Target, a ribbon-helix-helix CopG domain-containing protein from an unclassified Frankia: MPDYTRLTVNINSETAAALKEIAERRGISYTEAVRRAVAILKLVEDETQKGHTIQINEGKRVRDIVLVA

Starting binder, a 125-residue nanobody: EVQLQASGGGFVQPGGSLRLSCAASGYTSSIIIMGWFRQAPGKEREFVSAINIRGGGRTYYADSVKGRFTISRDNSKNTVYLQMNSLRAEDTATYYCAPFELEGYFLWVDTDDYWGQGTQVTVSS

The predicted pose of the binder on its target:
Amino acid sequence: MPDYTRLTVNINSETAAALKEIAERRGISYTEAVRRAVAILKLVEDETQKGHTIQINEGKRVRDIVLVA
Amino acid sequence: EVQLQASGGGFVQPGGSLRLSCAASGYTSSIIIMGWFRQAPGKEREFVSAINIRGGGRTYYADSVKGRFTISRDNSKNTVYLQMNSLRAEDTATYYCAPFELEGYFLWVDTDDYWGQGTQVTVSS
């Protein structure tokens, strides 16, 4: 039996536009886009807590990123 | 083209203090955020602190330094300061200053660019 929780939130226009763009690009529902966003956020939070660095590797260029509040 | 010069490092006992300076010269009008990262031999580089040098001066700190380090700016001198108090052995590293970019919820720093020699901080009894 699926165990779901209903979540109702207010989000700003920037966040709403990003969700729409991602959902359309990937052909997924807004609910699935939110699930994926939370999974990524949790990964970043957990790895940062361990002292790990998140990097974007563009081949010839590597940039460090830091999640801020 | 902008040049950043880090200075103020040295040898200090645990619990001591140091103040680092990062002076910007050249084409400084493009810089919005200045800050620090550090690297000890054999370890990955680590974000330390950053400050928005435009507008309201928002500050950012790594969890490992919150409450001990304070970043500040003097825009009349194009200089950012890092006051480091309650220093610990794990703070030993070369400290580099660099421009950062804020995009969404992330600070970004280009790790392939070399922003100068850095300044050595050594905390030892």

The site centers on a strand near the target's C-terminus, V62 to L67, and the loop residues flanking it. The binder's CDR3 runs alongside, with Y105, L107, V109 and T111 pairing backbone to backbone with target V68, V66, D64 and V62, respectively. Binder F106 and W108 cover hydrophobic side chains, while binder R45 and D110 form salt bridges with target D64 and R61.

All structures and binding outcomes here are computed, not measured. Numbering is sequential along each chain and follows no antibody scheme.

## Variant 1: R58I/Y105R

R58I/Y105R brings a decline in predicted affinity from the starting design. Binder R58, in CDR2, hydrogen-bonds to the backbone of target A69, which an isoleucine side chain cannot do. Binder Y105 pairs with target V68 through its backbone, and arginine replaces its ring with a flexible, charged chain. The variant has no reliable pose, and either change could be responsible.

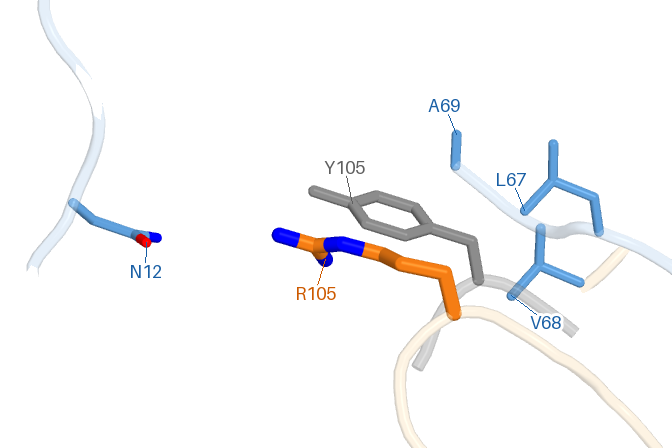
Y105R near target N12, L67, V68 and A69, with the old side chain gray, the new one orange and target residues blue. The close-ups each come from a single predicted structure, whose polar contacts are dashed; only those that persist from model to model count as bonds in the text.

## Variant 2: I53L

Here is what I53L does in the model: it leaves affinity about the same. Neither isoleucine nor leucine at this CDR2 position makes lasting contact with the target, which probably explains the indifference. The starting design remains the running best.

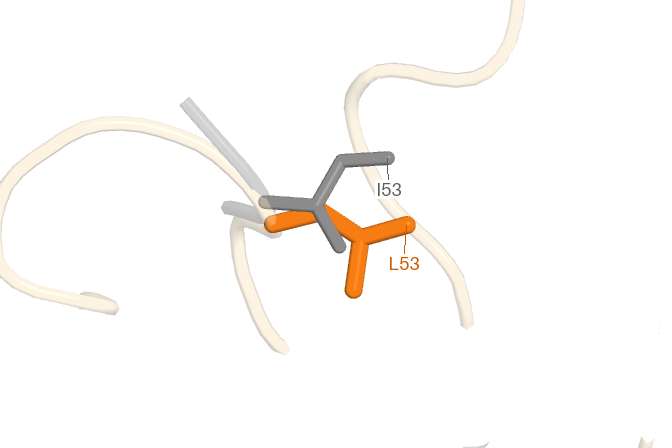
I53L, with no target residue close enough to be drawn.

## Variant 3: Y105N

For predicted binding, Y105N is detrimental. Asparagine could in principle keep tyrosine's backbone hydrogen bond with target V68, yet the complex no longer settles into a dependable arrangement. The side chain therefore seems to matter too, and a small polar amide may be a poor substitute for an aromatic ring.

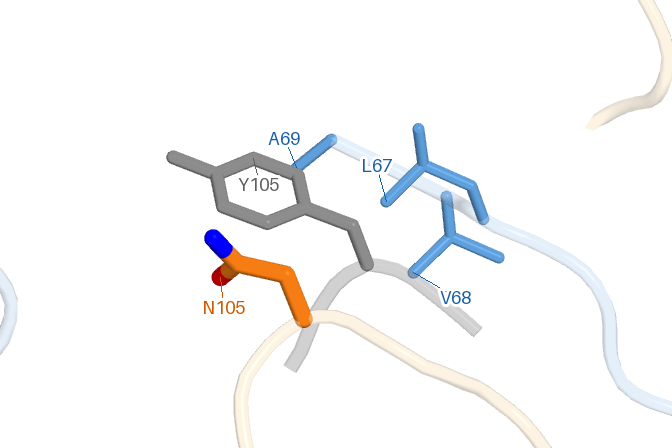
Y105N beside target L67, V68 and A69.

## Variant 4: V109E

Against the target, V109E is predicted to perform far worse than the running best. Binder V109 pairs with the backbone of target D64, and with glutamate no convincing pose emerges. A likely cause is the negative charge placed beside D64, perhaps compounded by the loss of valine's preference for strand geometry.

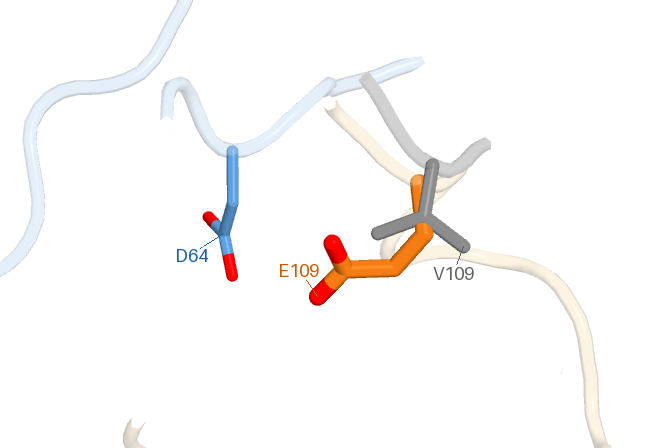
V109E next to target D64.

## Variant 5: Y105W

Y105W gives an improvement in computed affinity over the running best. Tryptophan keeps the backbone bond with target V68 and reaches a helix, packing against target E14, T15 and A18 and hydrogen-bonding to E14. The larger ring system, with its NH donor, appears to add a binding surface beyond the strand.

Elsewhere, binder E101 gains a salt bridge with target R63 and binder F106 meets V66, while binder T111 loses its packing on D64 and binder D112 its bond to the V62 backbone. Y105W is carried forward.

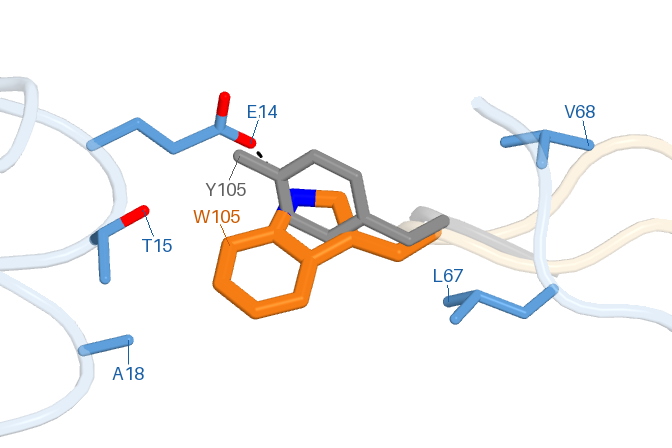
Y105W with target E14, T15, A18, L67 and V68, the old binder laid onto the new pose.

## Variant 6: L102G/L107V

L102G/L107V sharply lowers predicted affinity. Binder L102 only grazes target V68, whereas L107 packs against it and pairs with the V66 backbone. With both leucines trimmed, the binding mode is uncertain. Valine may cover V68 less well, or glycine may loosen CDR3; the pair does not separate these possibilities.

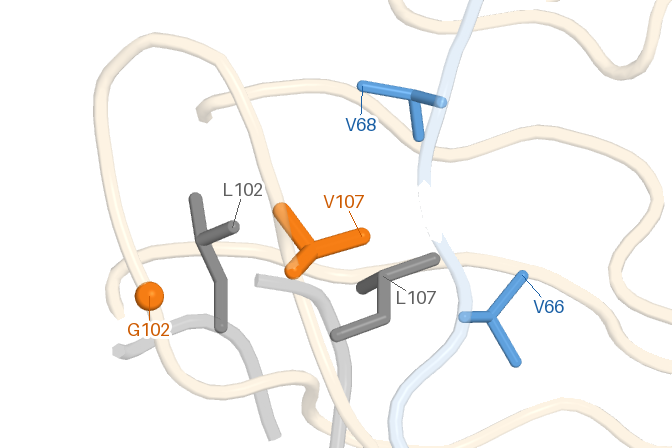
L102G/L107V near target V66 and V68.

## Variant 7: W108I/T111H

For modelled binding, W108I/T111H is detrimental. Binder W108 spans target I56, R63 and I65, but isoleucine reaches only R63. Histidine at 111 keeps threonine's hydrogen bond to target D64, adds one to Q55, and packs on V62 and D64. Nearby contacts shift, with binder W105 now pairing with target A69 instead of V68. Lost hydrophobic coverage at 108 may outweigh what histidine adds.

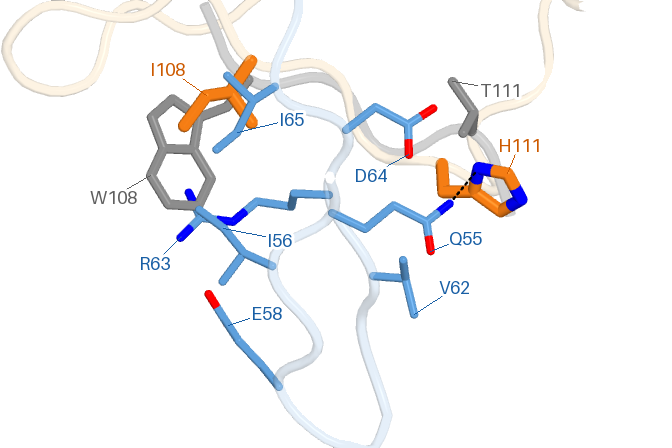
W108I/T111H among target Q55, I56, V62, R63, D64 and I65.

## Variant 8: E101D/L102S

The E101D/L102S variant is expected to bind far worse than the running best, and it yields no trustworthy pose. Aspartate keeps the charge of binder E101 but may be too short for its salt bridge with target R63. Serine removes a leucine that hardly meets target V68 but could help shape the loop.

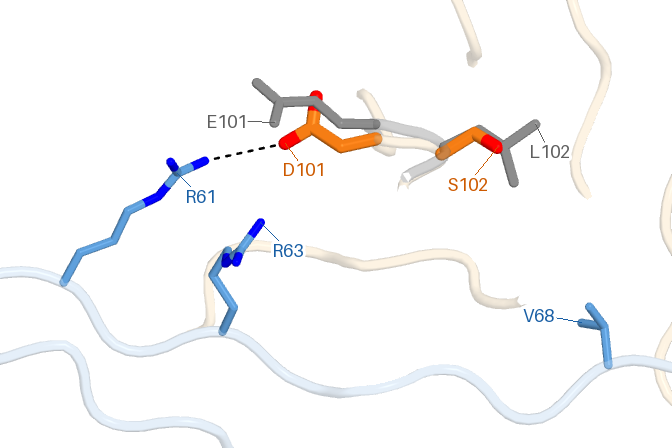
E101D/L102S near target R61, R63 and V68.

## Variant 9: L107Q

L107Q causes a steep decline in predicted affinity. Leucine both pairs with the backbone of target V66 and lies against V68; with glutamine, the binder cannot be placed with confidence. As this change stands alone, it suggests that a polar amide is badly suited to this valine surface.

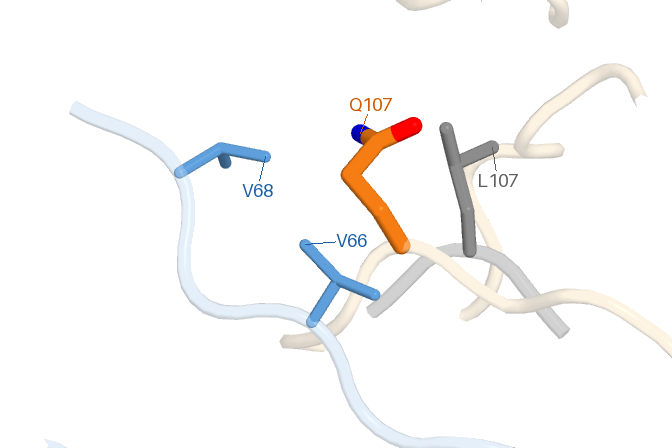
L107Q beside target V66 and V68.

## Variant 10: E103R/T111S

E103R/T111S raises computed affinity. Binder E103 merely brushes target R63, while arginine forms a salt bridge with target E58, despite lying near the like charge of R63. At 111, threonine hydrogen-bonds to target D64. Serine keeps that bond, adds Q55, and bonds to the backbones of V62 and D64, possibly fitting closer without the methyl group. Both changes are carried forward, and their separate contributions are unknown.

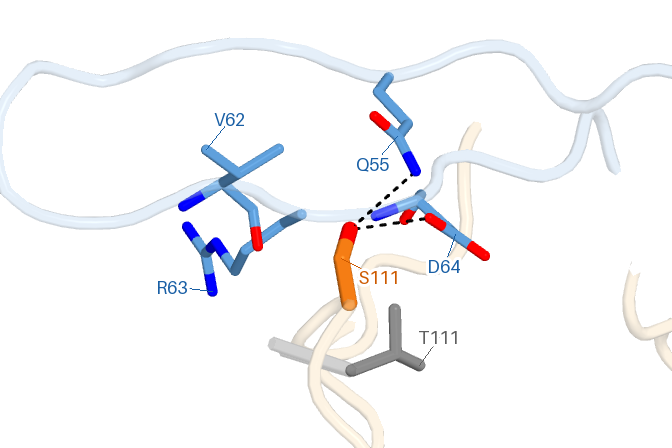
T111S with target Q55, V62, R63 and D64.

## Variant 11: F106V/W108Q

For predicted binding, F106V/W108Q is strongly detrimental. Valine at 106 still touches target I65 and L67 but loses phenylalanine's contact with V66. Glutamine at 108 trades packing on target I56, R63 and I65 for a hydrogen bond to R63. Binder W105 also slips off target T15, and binder E44 off G51. A polar bond seems poor compensation for removing both aromatic rings.

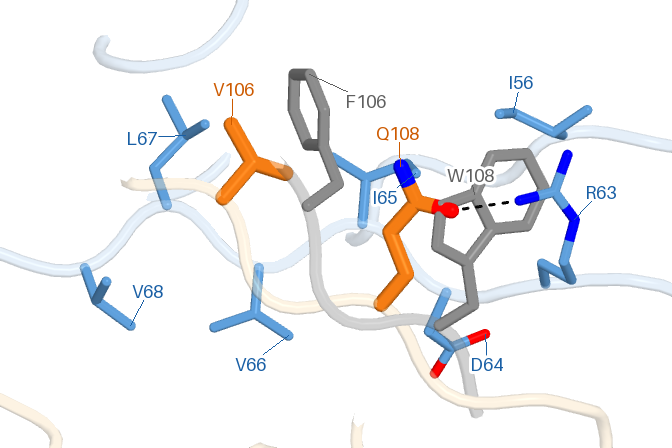
F106V/W108Q along target I56 and R63 to V68.

## Variant 12: L102D/S111N

In the model, L102D/S111N performs far worse than the running best. Aspartate puts a charge where leucine skims target V68, and asparagine adds bulk where serine bonds to target Q55, V62 and D64. No clear pose remains to show which matters. Every pair that replaces binder L102 has fared badly, hinting at a role its faint contact does not explain.

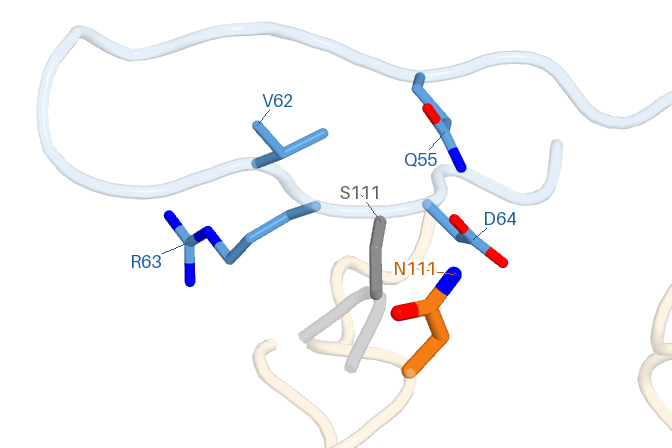
S111N with target Q55, V62, R63 and D64, the variant laid onto the earlier design's pose.

## Variant 13: F106W/W108F

F106W/W108F marks an improvement in predicted affinity over the running best. Tryptophan at 106 covers the same target residues as phenylalanine: I65, V66 and L67. Phenylalanine at 108 keeps target R63 and I65 but gives up I56. These contacts do not explain the gain, though the exchanged rings may simply fit better. Both changes are carried forward.

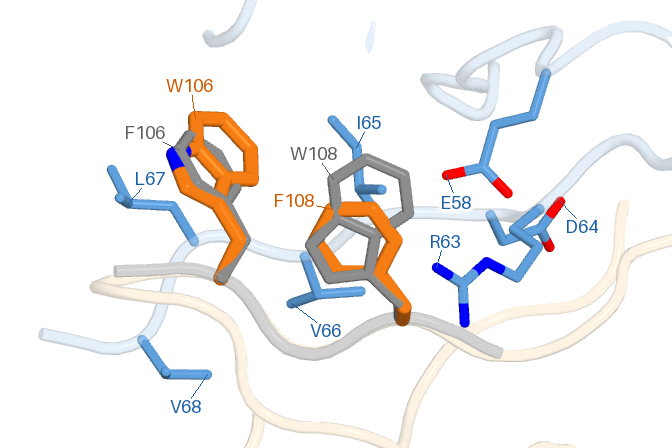
F106W/W108F along target E58 and R63 to V68.

## Variant 14: S111L

S111L lowers modelled affinity. Serine's hydrogen bonds to target Q55, V62 and D64 disappear, backbone pairing included, and leucine only rests against D64. Leucine has no hydroxyl to offer these polar partners, and its bulk probably keeps the chains from closing together here.

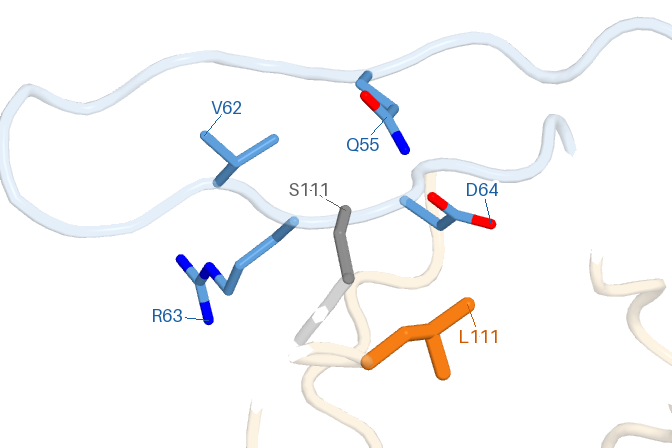
S111L beside target Q55, V62, R63 and D64.

## Variant 15: L107G/S111R

For computed binding, L107G/S111R is highly detrimental. Glycine keeps the backbone bond with target V66 but loses leucine's packing on V68. Arginine still pairs with target V62 and forms a salt bridge with D64, but drops serine's other hydrogen bonds. Binder F100 gains contact with target V66, while binder R103 loses E58 and W105 no longer packs on E14 or A18. The new salt bridge apparently cannot offset such widespread losses.

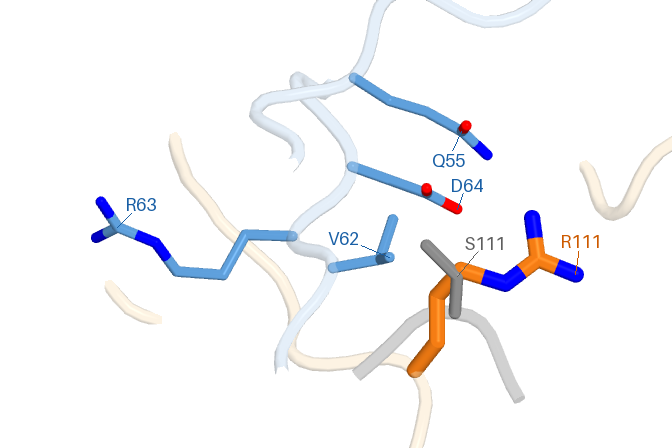
S111R with target Q55, V62, R63 and D64.

## Variant 16: R103F/W106A

R103F/W106A is predicted to perform far worse than the running best. Phenylalanine cannot keep the salt bridge from binder R103 to target E58, and alanine offers little in place of the tryptophan covering target I65, V66 and L67. Either loss could explain why the model finds no secure placement.

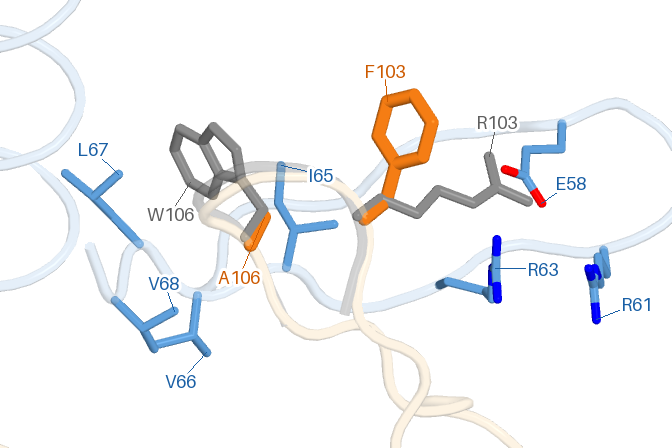
R103F/W106A near target E58, R63, I65, V66 and L67, the variant laid onto the earlier design's pose.

## Variant 17: V109G/D110R

V109G/D110R produces a large decline in expected affinity. Glycine retains the backbone pairing with target D64 and adds a backbone bond to R63. Arginine at 110 loses aspartate's salt bridge with target R61 and scarcely reaches R63. Binder F37 and D112 pick up packing, but S111 loses its bond to target Q55 and its pairing with V62. Charge repulsion and a more flexible strand are both plausible causes.

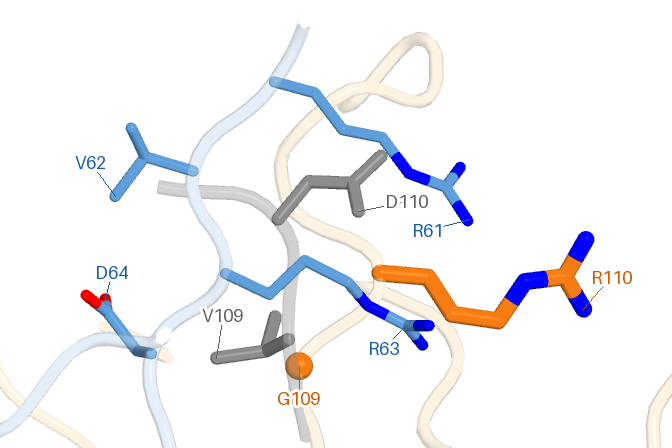
V109G/D110R along target R61, V62, R63 and D64.

## Variant 18: F108I

F108I greatly lowers predicted affinity. Isoleucine touches target R63 and I65 just as phenylalanine does, but binder R103 loses its salt bridge with E58 and binder D110 its packing on R63. Hydrophobicity alone seems insufficient: a flat ring may lie better against the arginine and help position neighboring side chains.

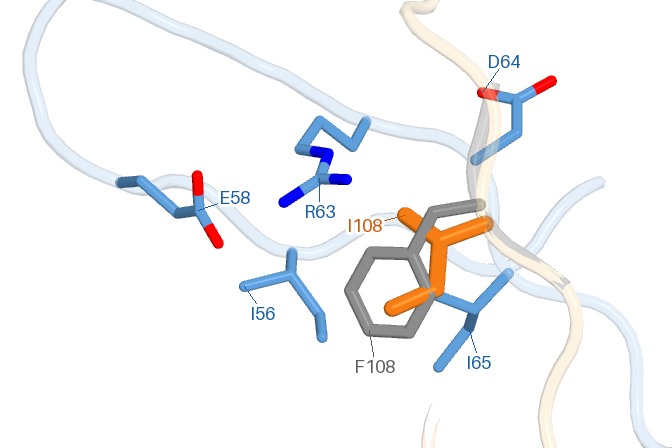
F108I near target I56, E58, R63 and I65.

## Variant 19: F108W/V109D

For predicted binding, F108W/V109D is detrimental. Tryptophan regains contact with target I56. Aspartate keeps valine's backbone pairing and adds a backbone bond to target R63, but presses its charge against D64. Binder D110 trades packing on R63 for a salt bridge, and S111 loses its Q55 bond and V62 pairing. Repulsion would fit the V109E result, though the ring change may also contribute.

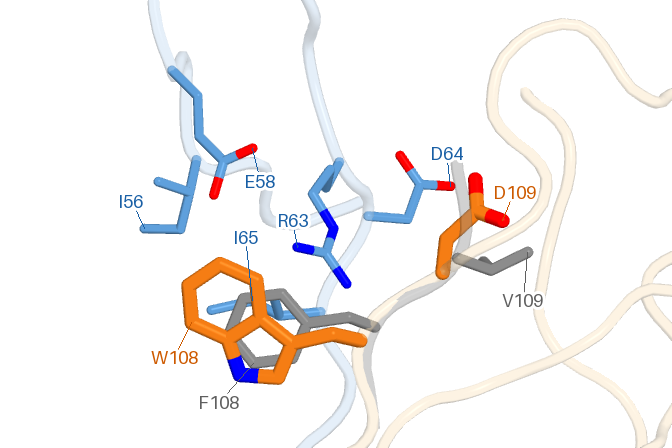
F108W/V109D near target I56, E58, R63, D64 and I65.

## The final design

The best design overall is variant 13, which carries E103R/Y105W/F106W/W108F/T111S. It is predicted to bind far better than the start, with a confidently modelled interface.

Final sequence: EVQLQASGGGFVQPGGSLRLSCAASGYTSSIIIMGWFRQAPGKEREFVSAINIRGGGRTYYADSVKGRFTISRDNSKNTVYLQMNSLRAEDTATYYCAPFELRGWWLFVDSDDYWGQGTQVTVSS

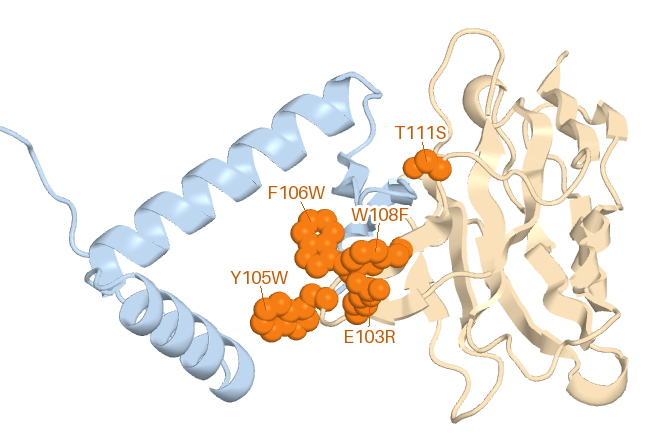
The whole final complex, target pale blue and binder pale orange, with side chains that differ from the start as orange spheres.

## What this target wants

The predictions favor a CDR3 that pairs with the target's C-terminal strand through binder positions 105, 107, 109 and 111, with side chains matched to each stretch. Position 105 does best as tryptophan, reaching the target helix at E14, T15 and A18. Leucine at 107 covers target V68. Aromatic rings suit 106 and 108, over target I65 to L67 and R63, with W106 and F108 the best combination tried. Position 109 favors valine, and 111 a small hydroxyl side chain for target Q55, V62 and D64.

Around this core, the favored design sets opposite charges together: binder E101 with target R63, R103 with E58, D110 with R61, and R45 with D64. Binder F47 and Y60, in the framework, cover target V66 and V68.

The predictions argue against asparagine at 105, glutamine at 107, isoleucine at 108, an acid at 109 and leucine at 111. With less certainty, since these changes come only in pairs, they also discourage shrinking 106 or 107, reversing the charge at 110, and replacing L102.